# Tuning a minibinder against streptococcal EXLDI protein, swap by swap

A tryptophan on a short helical stretch is the most distinctive residue at this site on the EXLDI protein from Streptococcus. Tyrosines lie near it, and the neighbouring strands carry several arginines.

Target sequence (possibly one domain of the protein): MTYEEIKLRLLEDGIRSYKIFQGIKIYSHTVKTEDEQKQISKRVYLTKKQHYVYYERTDPNWYYWNKDRENANFDPSDINENTLFEVANDLESLTKYLGKDIIHRLAEKVKHGEVTEYLDI

Starting minibinder, 94 residues: GIEEVIKEMKELLEDVFEEIKEMLKEFDEKLIKLFADFMIYQFLKSVKKNYPKEFPKLALEMIKLAEEFKDKDPKAYKILASTVEEVVEEFLNN

Modelled complex:
């Protein structure tokens, strides 16, 4: 089992902050907005103290902006435009973010040790 | 002034380096390179617009400053440093 230092950047009401903890990333999924200019990353971490962290952030879609980077009218304030951070005692509390099917699959992986087994290769 | 530009350059490099490290855990290197490329390009475009006389020296200074990350994370450093060199070369060859 290898917990690592996780440093998450938040931008809330124009204020940059960081959350630092020992954790393992157990879920990661990214979707694009309809205009393809942004992508929404959703992550779940299992902490060393056996809590769960939900982290969501919206980032520019770098494939979109690099198509014509010379003429891009990109606003740097859009980096990490929307962030969500929640610590939960159980995975079921994160159903509101990821839905029942994803939470069920994560709970089964944690129960069977799939997310806590590490091969040091 | 120039001193403020160098301060902003150091801050950008640190922010990009840390983001590369985070992205390496989730994304392929192609996407990470696109991120780094875009950020460095936009910064140097702004510097060239605002400080055209000083731009060649400032662009070369960015390469020097990127070397400060050499011993911190080898894979992230390689992406950062190669991207800075490529973008600086692009600006200076025009």
């Amino acid at each position: 089992m290898t917990y690592e230092e996780i440093k998450l950047r938040l931008l809330e009401d124009g204020i940059r902050s960081y959350k630092i903890f020992q954790g393992i990333k157990i879920y990661s999924h990214t979707v694009k907005t309809e205009d393809e200019q942004k992508q929404i990353s959703k992550r779940v971490y299992l902490t060393k103290k056996q809590h769960y962290v939900y982290y969501e952030r919206t980032d520019p879609n770098w494939y979109y902006w690099n198509k014509d980077r010379e003429n891009a009218n990109f606003d740097p304030s859009d980096i990490n435009e929307n962030t969500l951070f929640e610590v939960a005692n159980d995975l079921e509390s994160l159903t509101k973010y990821l839905g029942k099917d994803i939470i069920h699959r994560l709970a089964e992986k944690v129960k069977h040790g799939e997310v806590t087994e590490y091969l040091d290769i | 002034g120039i001193e403020e530009v160098i301060k902003e350059m150091k801050e950008l490099l640190e922010d990009v380096f840390e983001e590369i490290k985070e992205m390496l855990k989730e994304f392929d290197e192609k996407l990470i390179k696109l991120f780094a490329d875009f950020m460095i390009y936009q910064f140097l475009k702004s510097v060239k617009k605002n400080y055209p006389k000083e731009f060649p020296k400032l662009a070369l200074e960015m390469i020097k400053l990127a070397e400060e990350f050499k011993d911190k994370d080898p894979k992230a450093y390689k992406i950062l440093a190669s991207t800075v060199e490529e973008v600086v070369e692009e600006f200076l060859n025009n």

All structures here were computed, and each change in binding is a model's judgement of the interface rather than a measurement.

In the starting design, acidic residues on the binder's first helix faced the target's strand arginines, while its second helix lay across the target's Trp62, Tyr63, Asn66 and Arg69. A script chose the swaps, and each trial was built on and compared with the best design so far, the incumbent.

## Trial 1: E26Q, D37W and F38Y

The binder's Glu26, on the first helix, formed salt bridges with the target's Lys25 and Arg43 and a hydrogen bond with Ser28. On the second helix, Asp37 paired with Arg69, and Phe38 lay against Trp62, Trp65, Asn66, Arg69, Ala72 and Phe74.

With all three replaced, the design was predicted to bind far worse and had no reliable placement. Lost charge pairs, added bulk or a hydroxyl in a largely aromatic patch could each have been responsible.

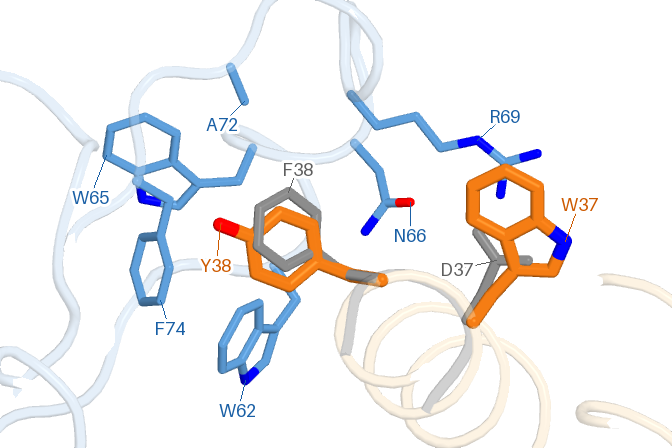
F38Y and D37W overlaid on the earlier pose near target Trp62, Trp65 and Arg69, with old side chains gray, new ones orange and target residues blue. Dashes in these pictures mark polar contacts in a single prediction; a bond that most other predictions lack is treated as absent in the text.

## Trial 2: L34N

Leu34, on the binder's second helix, rested on the target's Tyr63 and Asn66, with a backbone hydrogen bond to the latter. The asparagine variant was predicted to bind better and became the incumbent.

Asn34 touched Trp62 as well as both earlier partners, and hydrogen-bonded to Asn66. An amide probably suited this partly polar spot better than a hydrocarbon. Elsewhere, binder Tyr41 gained a hydrogen bond to Glu70, and binder Glu19 lost its salt bridge to Arg57.

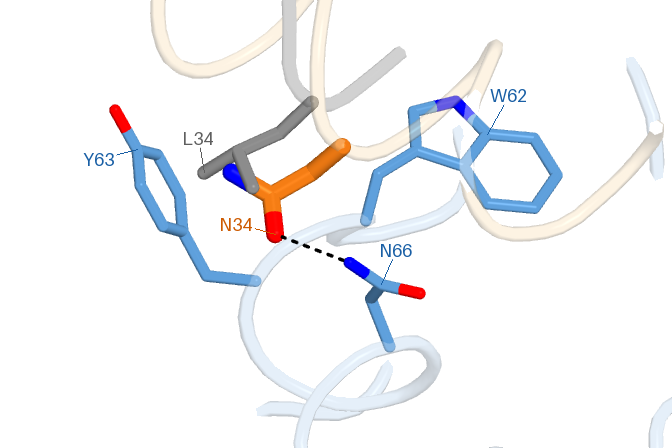
L34N beside target Trp62, Tyr63 and Asn66.

## Trial 3: F27K

Phe27, in the loop between the binder's first two helices, only grazed the target's Gln39, Ser41 and Asp59. Lysine there was predicted to bind far worse.

The binder shifted, and Lys27 hydrogen-bonded to target Thr30. Its salt bridges rearranged, with Glu19 leaving Arg9 for Arg43 and Arg57, and Asn34 came off Tyr63. The ring may have helped position the binder despite its light contact.

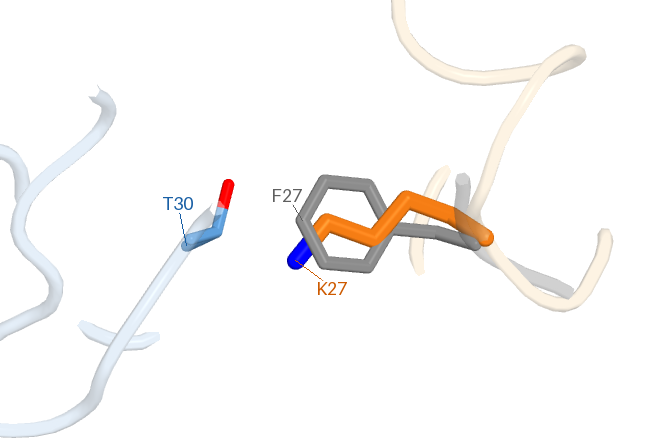
F27K with target Thr30.

## Trial 4: F35Y

Phe35, on the binder's second helix, leaned on the target's Trp62. Adding a hydroxyl gave a design predicted to bind far worse, with no dependable pose. A polar tip may have been costly in this nonpolar contact, though there was no trustworthy structure to confirm it.

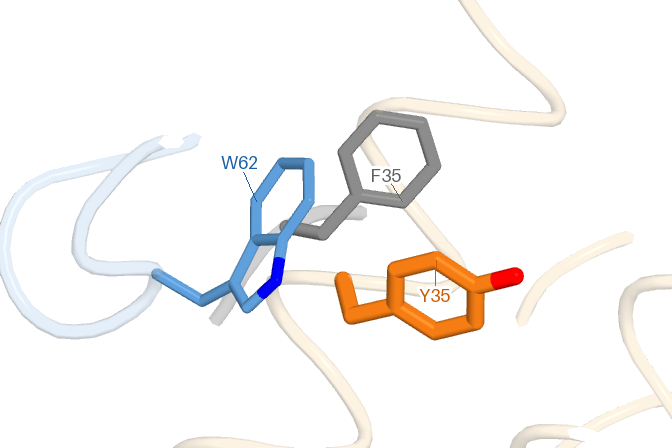
F35Y next to target Trp62.

## Trial 5: D28L

The binder's loop residue Asp28 made only faint contact with target Tyr63. With leucine, predicted binding was far worse, and the model could not place the binder with confidence.

So light a contact did not explain the loss. Aspartate just before a helix often caps it, and leucine cannot, so the cause may have lain within the binder.

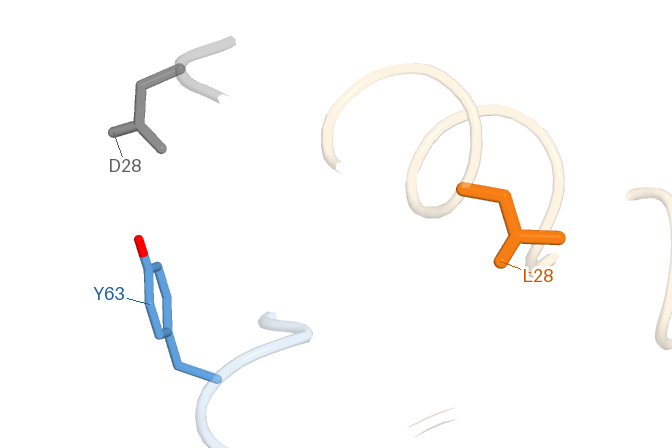
D28L overlaid on the earlier pose, beside target Tyr63.

## Trial 6: F27W

This swap enlarged the binder's Phe27, which brushed target Gln39, Ser41 and Asp59. The variant was predicted to bind far worse, and its position was uncertain. Since lysine had also fared badly, the loop seemed to need something close to phenylalanine's size and shape, and an aromatic ring alone was not enough.

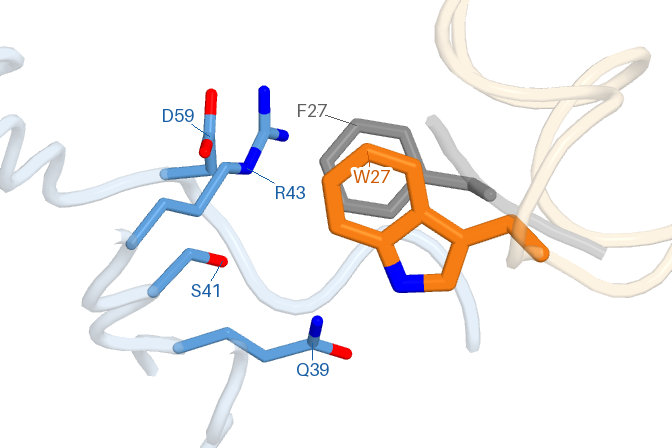
F27W near target Gln39, Ser41, Arg43 and Asp59.

## Trial 7: Y41H

Tyr41, on the binder's second helix, lay along the target's Arg69 and Glu70 and hydrogen-bonded to Glu70. Histidine was predicted to bind far worse and yielded no convincing complex. Its smaller ring probably could not cover those long side chains or reach as far as the tyrosine hydroxyl.

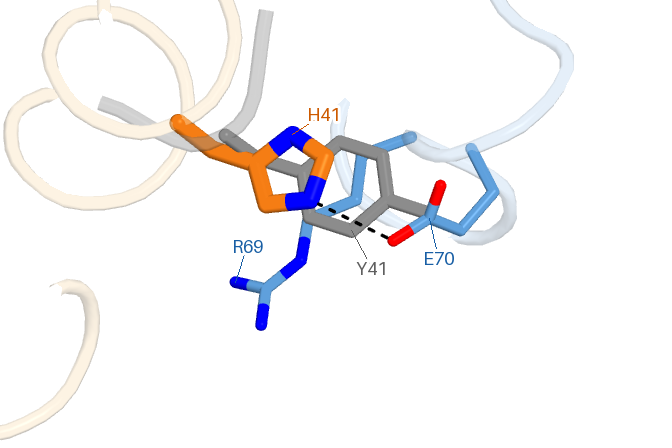
Y41H with target Arg69 and Glu70.

## Trial 8: E19I, L31M and F35R

The binder's Glu19, on the first helix, paired with target Arg9. On the second, Leu31 sat against Trp62 and Tyr63, with a backbone hydrogen bond to Tyr63, and Phe35 also met Trp62.

The combination was predicted to bind far worse, and no pose could be trusted. It removed a salt bridge and put a charge into an aromatic contact, but no single swap could be blamed.

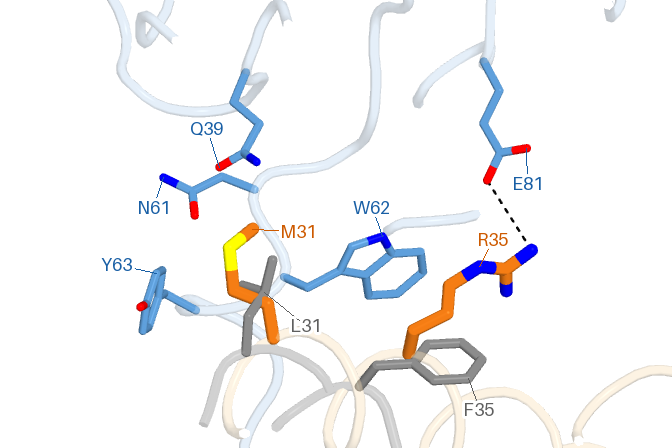
L31M and F35R around target Asn61, Trp62 and Tyr63.

## Trial 9: E22D

In the incumbent, Glu22 on the binder's first helix made only glancing contact with target Arg9. Shortening it by one carbon gave a design predicted to bind better, which took over as incumbent.

Asp22 rested against Arg9 and formed salt bridges with Arg9 and Arg57, while binder Phe27 settled onto Asp59. The shorter side chain probably held the same charge in a better place between the arginines.

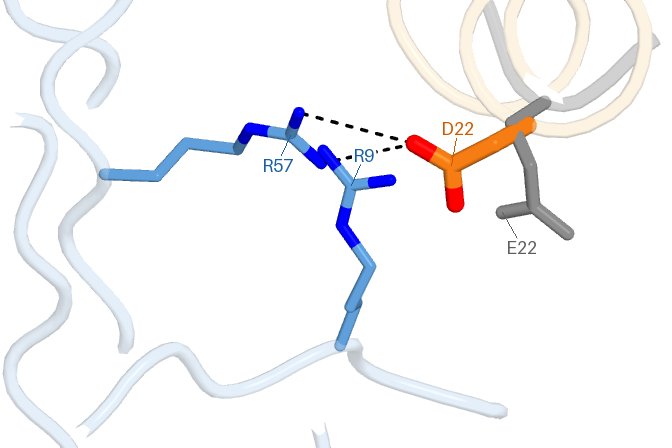
E22D with target Arg9 and Arg57.

## Trial 10: L31S

The binder's Leu31 covered target Trp62 and Tyr63 and made a backbone hydrogen bond to Tyr63. Serine was predicted to bind far worse.

Ser31 still touched Trp62 and hydrogen-bonded to the backbone of Tyr63, but no longer packed against that residue. The binder moved: Glu19 and Asp22 lost Arg9, and Glu26 lost Arg43. Leucine's nonpolar bulk had likely helped seat the whole binder.

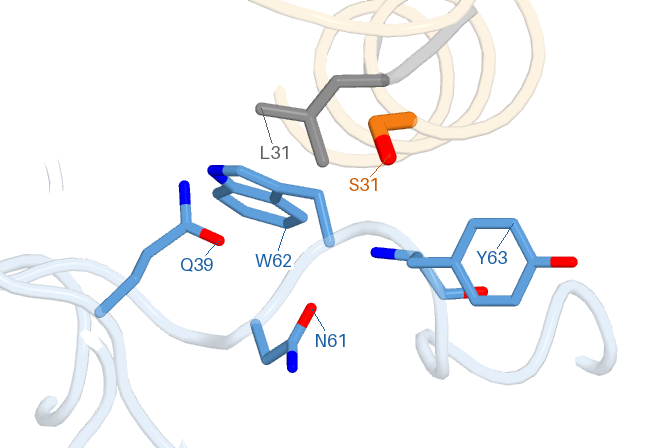
L31S near target Gln39, Asn61, Trp62 and Tyr63.

## Trial 11: E19Q

Here the binder's Glu19, partner of target Arg9, became a neutral amide of similar size. Binding was predicted to be far worse.

Gln19 had no lasting contact with the target, and binder Phe27 came away from Arg57, although Glu26 now lay against Arg43. The result suggested that the negative charge mattered.

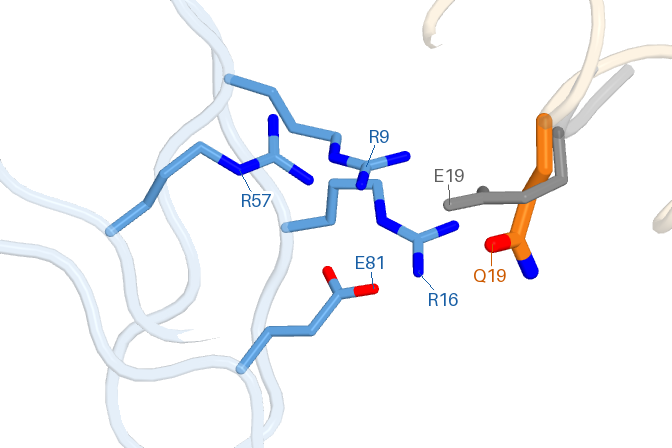
E19Q among target Arg9, Arg16, Arg57 and Glu81.

## Trial 12: E19D

This swap shortened the binder's Glu19 while keeping the charge that had paired with target Arg9. The design was predicted to bind far worse.

Asp19 bridged to Arg9 and Arg57, but in a shifted pose. Binder Glu14 and Asp15 picked up Lys7 and Arg9, respectively, while Asp22 lost Arg9, Glu26 lost Arg43 and Phe27 left Arg57. Position 19 apparently needed glutamate's reach as well as its charge, and new salt bridges did not make up for the displacement.

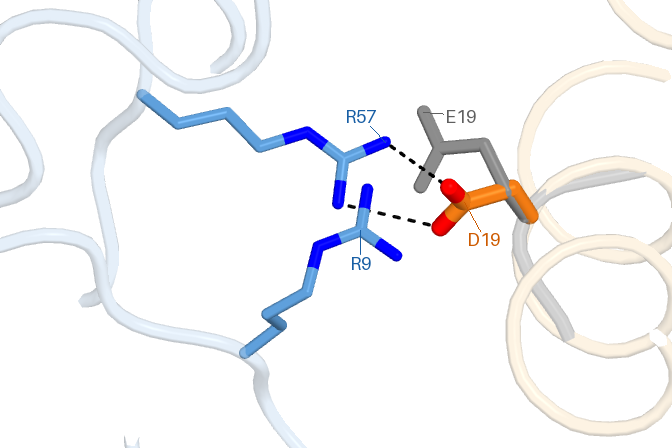
E19D with target Arg9 and Arg57.

## Trial 13: E26M, F35Y and F38Q

The binder's Glu26 paired with target Arg43, Phe35 met Trp62, and Phe38 spanned the patch from Trp62 to Phe74. Together, the swaps were predicted to bind worse.

Met26 lay on Arg43, Tyr55 and Arg57, with a backbone hydrogen bond to Arg43. Gln38 kept only Trp62, a plausible source of the loss. Tyr35 also touched Trp62, so tyrosine could fit there in this setting, although alone it had fared far worse. The contacts did not explain that difference.

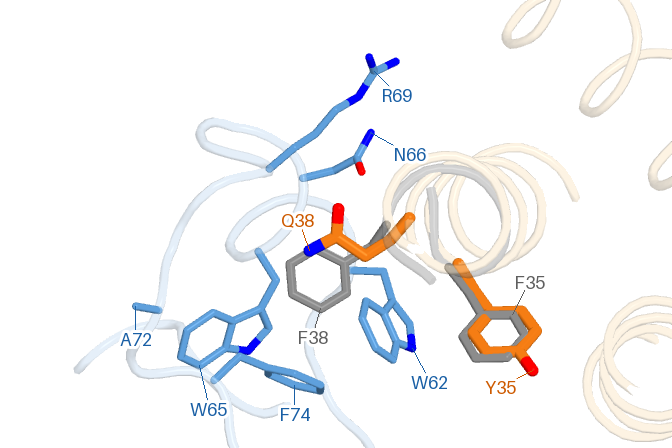
F38Q and F35Y near target Trp62, Trp65, Arg69 and Phe74.

## Trial 14: F27K, N34P and E90W

The binder's Phe27 now rested on target Arg57 and Asp59. Asn34 touched Trp62 and Tyr63 and hydrogen-bonded to Asn66, while Glu90, on the fourth helix, paired with Arg69.

This variant was predicted to bind far worse and found no credible pose. F27K had already been damaging alone, and proline tends to disrupt helices, but the separate costs of N34P and E90W remained unknown.

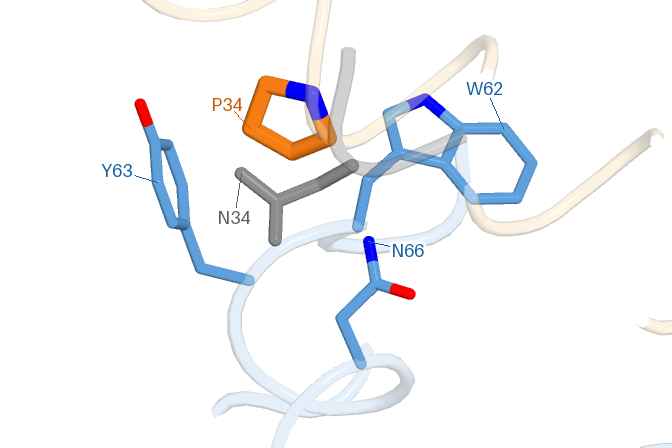
N34P beside target Trp62, Tyr63 and Asn66.

## Trial 15: D37K

By this point the binder's Asp37 only skimmed target Asn66 and Arg69. Reversing its charge gave a design predicted to bind worse.

Lys37 retained just a faint contact with Asn66. A positive charge near Arg69 was probably unfavorable even without close contact.

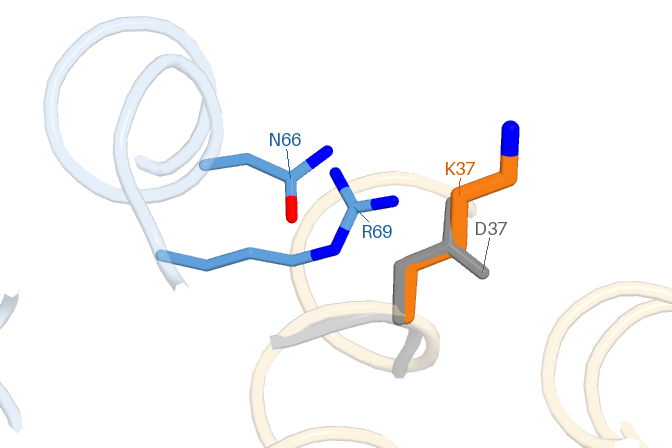
D37K near target Asn66 and Arg69.

## Trial 16: D15F, E26F and K30E

On the binder's first helix, Asp15 no longer had a stable target partner, and Glu26 paired with Arg43. Lys30, on the second helix, lay against Tyr63. The triple swap was predicted to bind better and became the incumbent.

Phe26 spread over Ser41, Arg43, Tyr55 and Arg57 and made a backbone hydrogen bond to Arg43. Glu30 stayed on Tyr63, and Phe15 made no consistent contact. Aromatic rings can lie favorably against arginine and tyrosine, making Phe26 a plausible contributor, but none of these swaps was tried alone.

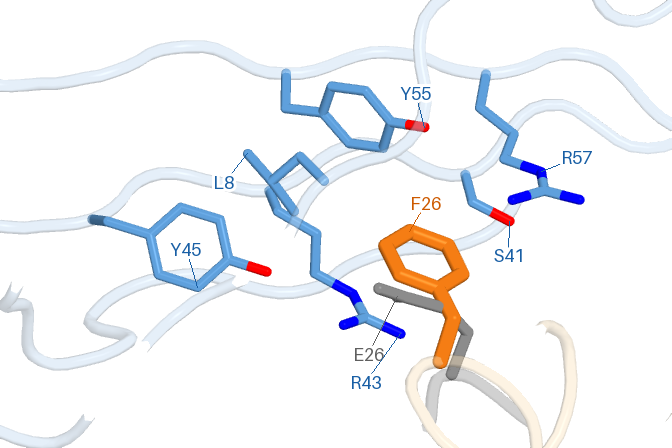
E26F among target Ser41, Arg43, Tyr55 and Arg57.

## The resulting design

The best design overall carried L34N, E22D, D15F, E26F and K30E. It was predicted to bind far better than the start, with a confidently modelled interface.

Final sequence: GIEEVIKEMKELLEFVFEEIKDMLKFFDEELIKNFADFMIYQFLKSVKKNYPKEFPKLALEMIKLAEEFKDKDPKAYKILASTVEEVVEEFLNN

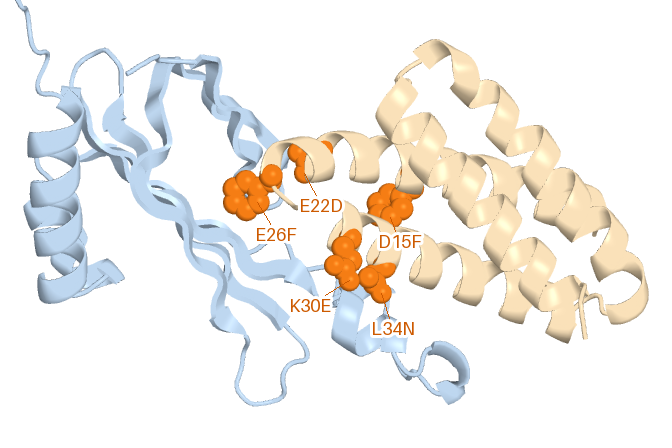
The final complex, with the target pale blue, the binder pale orange and side chains that differ from the start as orange spheres.

## What this target wants from a binder

Around the target's Trp62 and Tyr63, the predictions favored nonpolar bulk from binder Leu31 and Phe35, with an amide at position 34 to meet Asn66. Phe38 covered the adjoining aromatic patch, though it was never swapped alone. The target's Arg69 and Glu70 were better served by tyrosine than histidine at binder position 41, and Arg69 kept its salt bridge with binder Glu90.

On the strands, the predictions favored acids of particular lengths: glutamate at binder position 19 for Arg9, and aspartate at 22 for Arg9 and Arg57. Phenylalanine at 26 suited the surface around Arg43 and Tyr55, with the caveat that it arrived alongside other swaps.

The predictions argued against neutralizing or shortening binder Glu19, shrinking Leu31, adding a hydroxyl to Phe35 or placing a positive charge near target Arg69. They also favored keeping the binder's loop residues Phe27 and Asp28, whose light early contacts understated the cost of replacing them.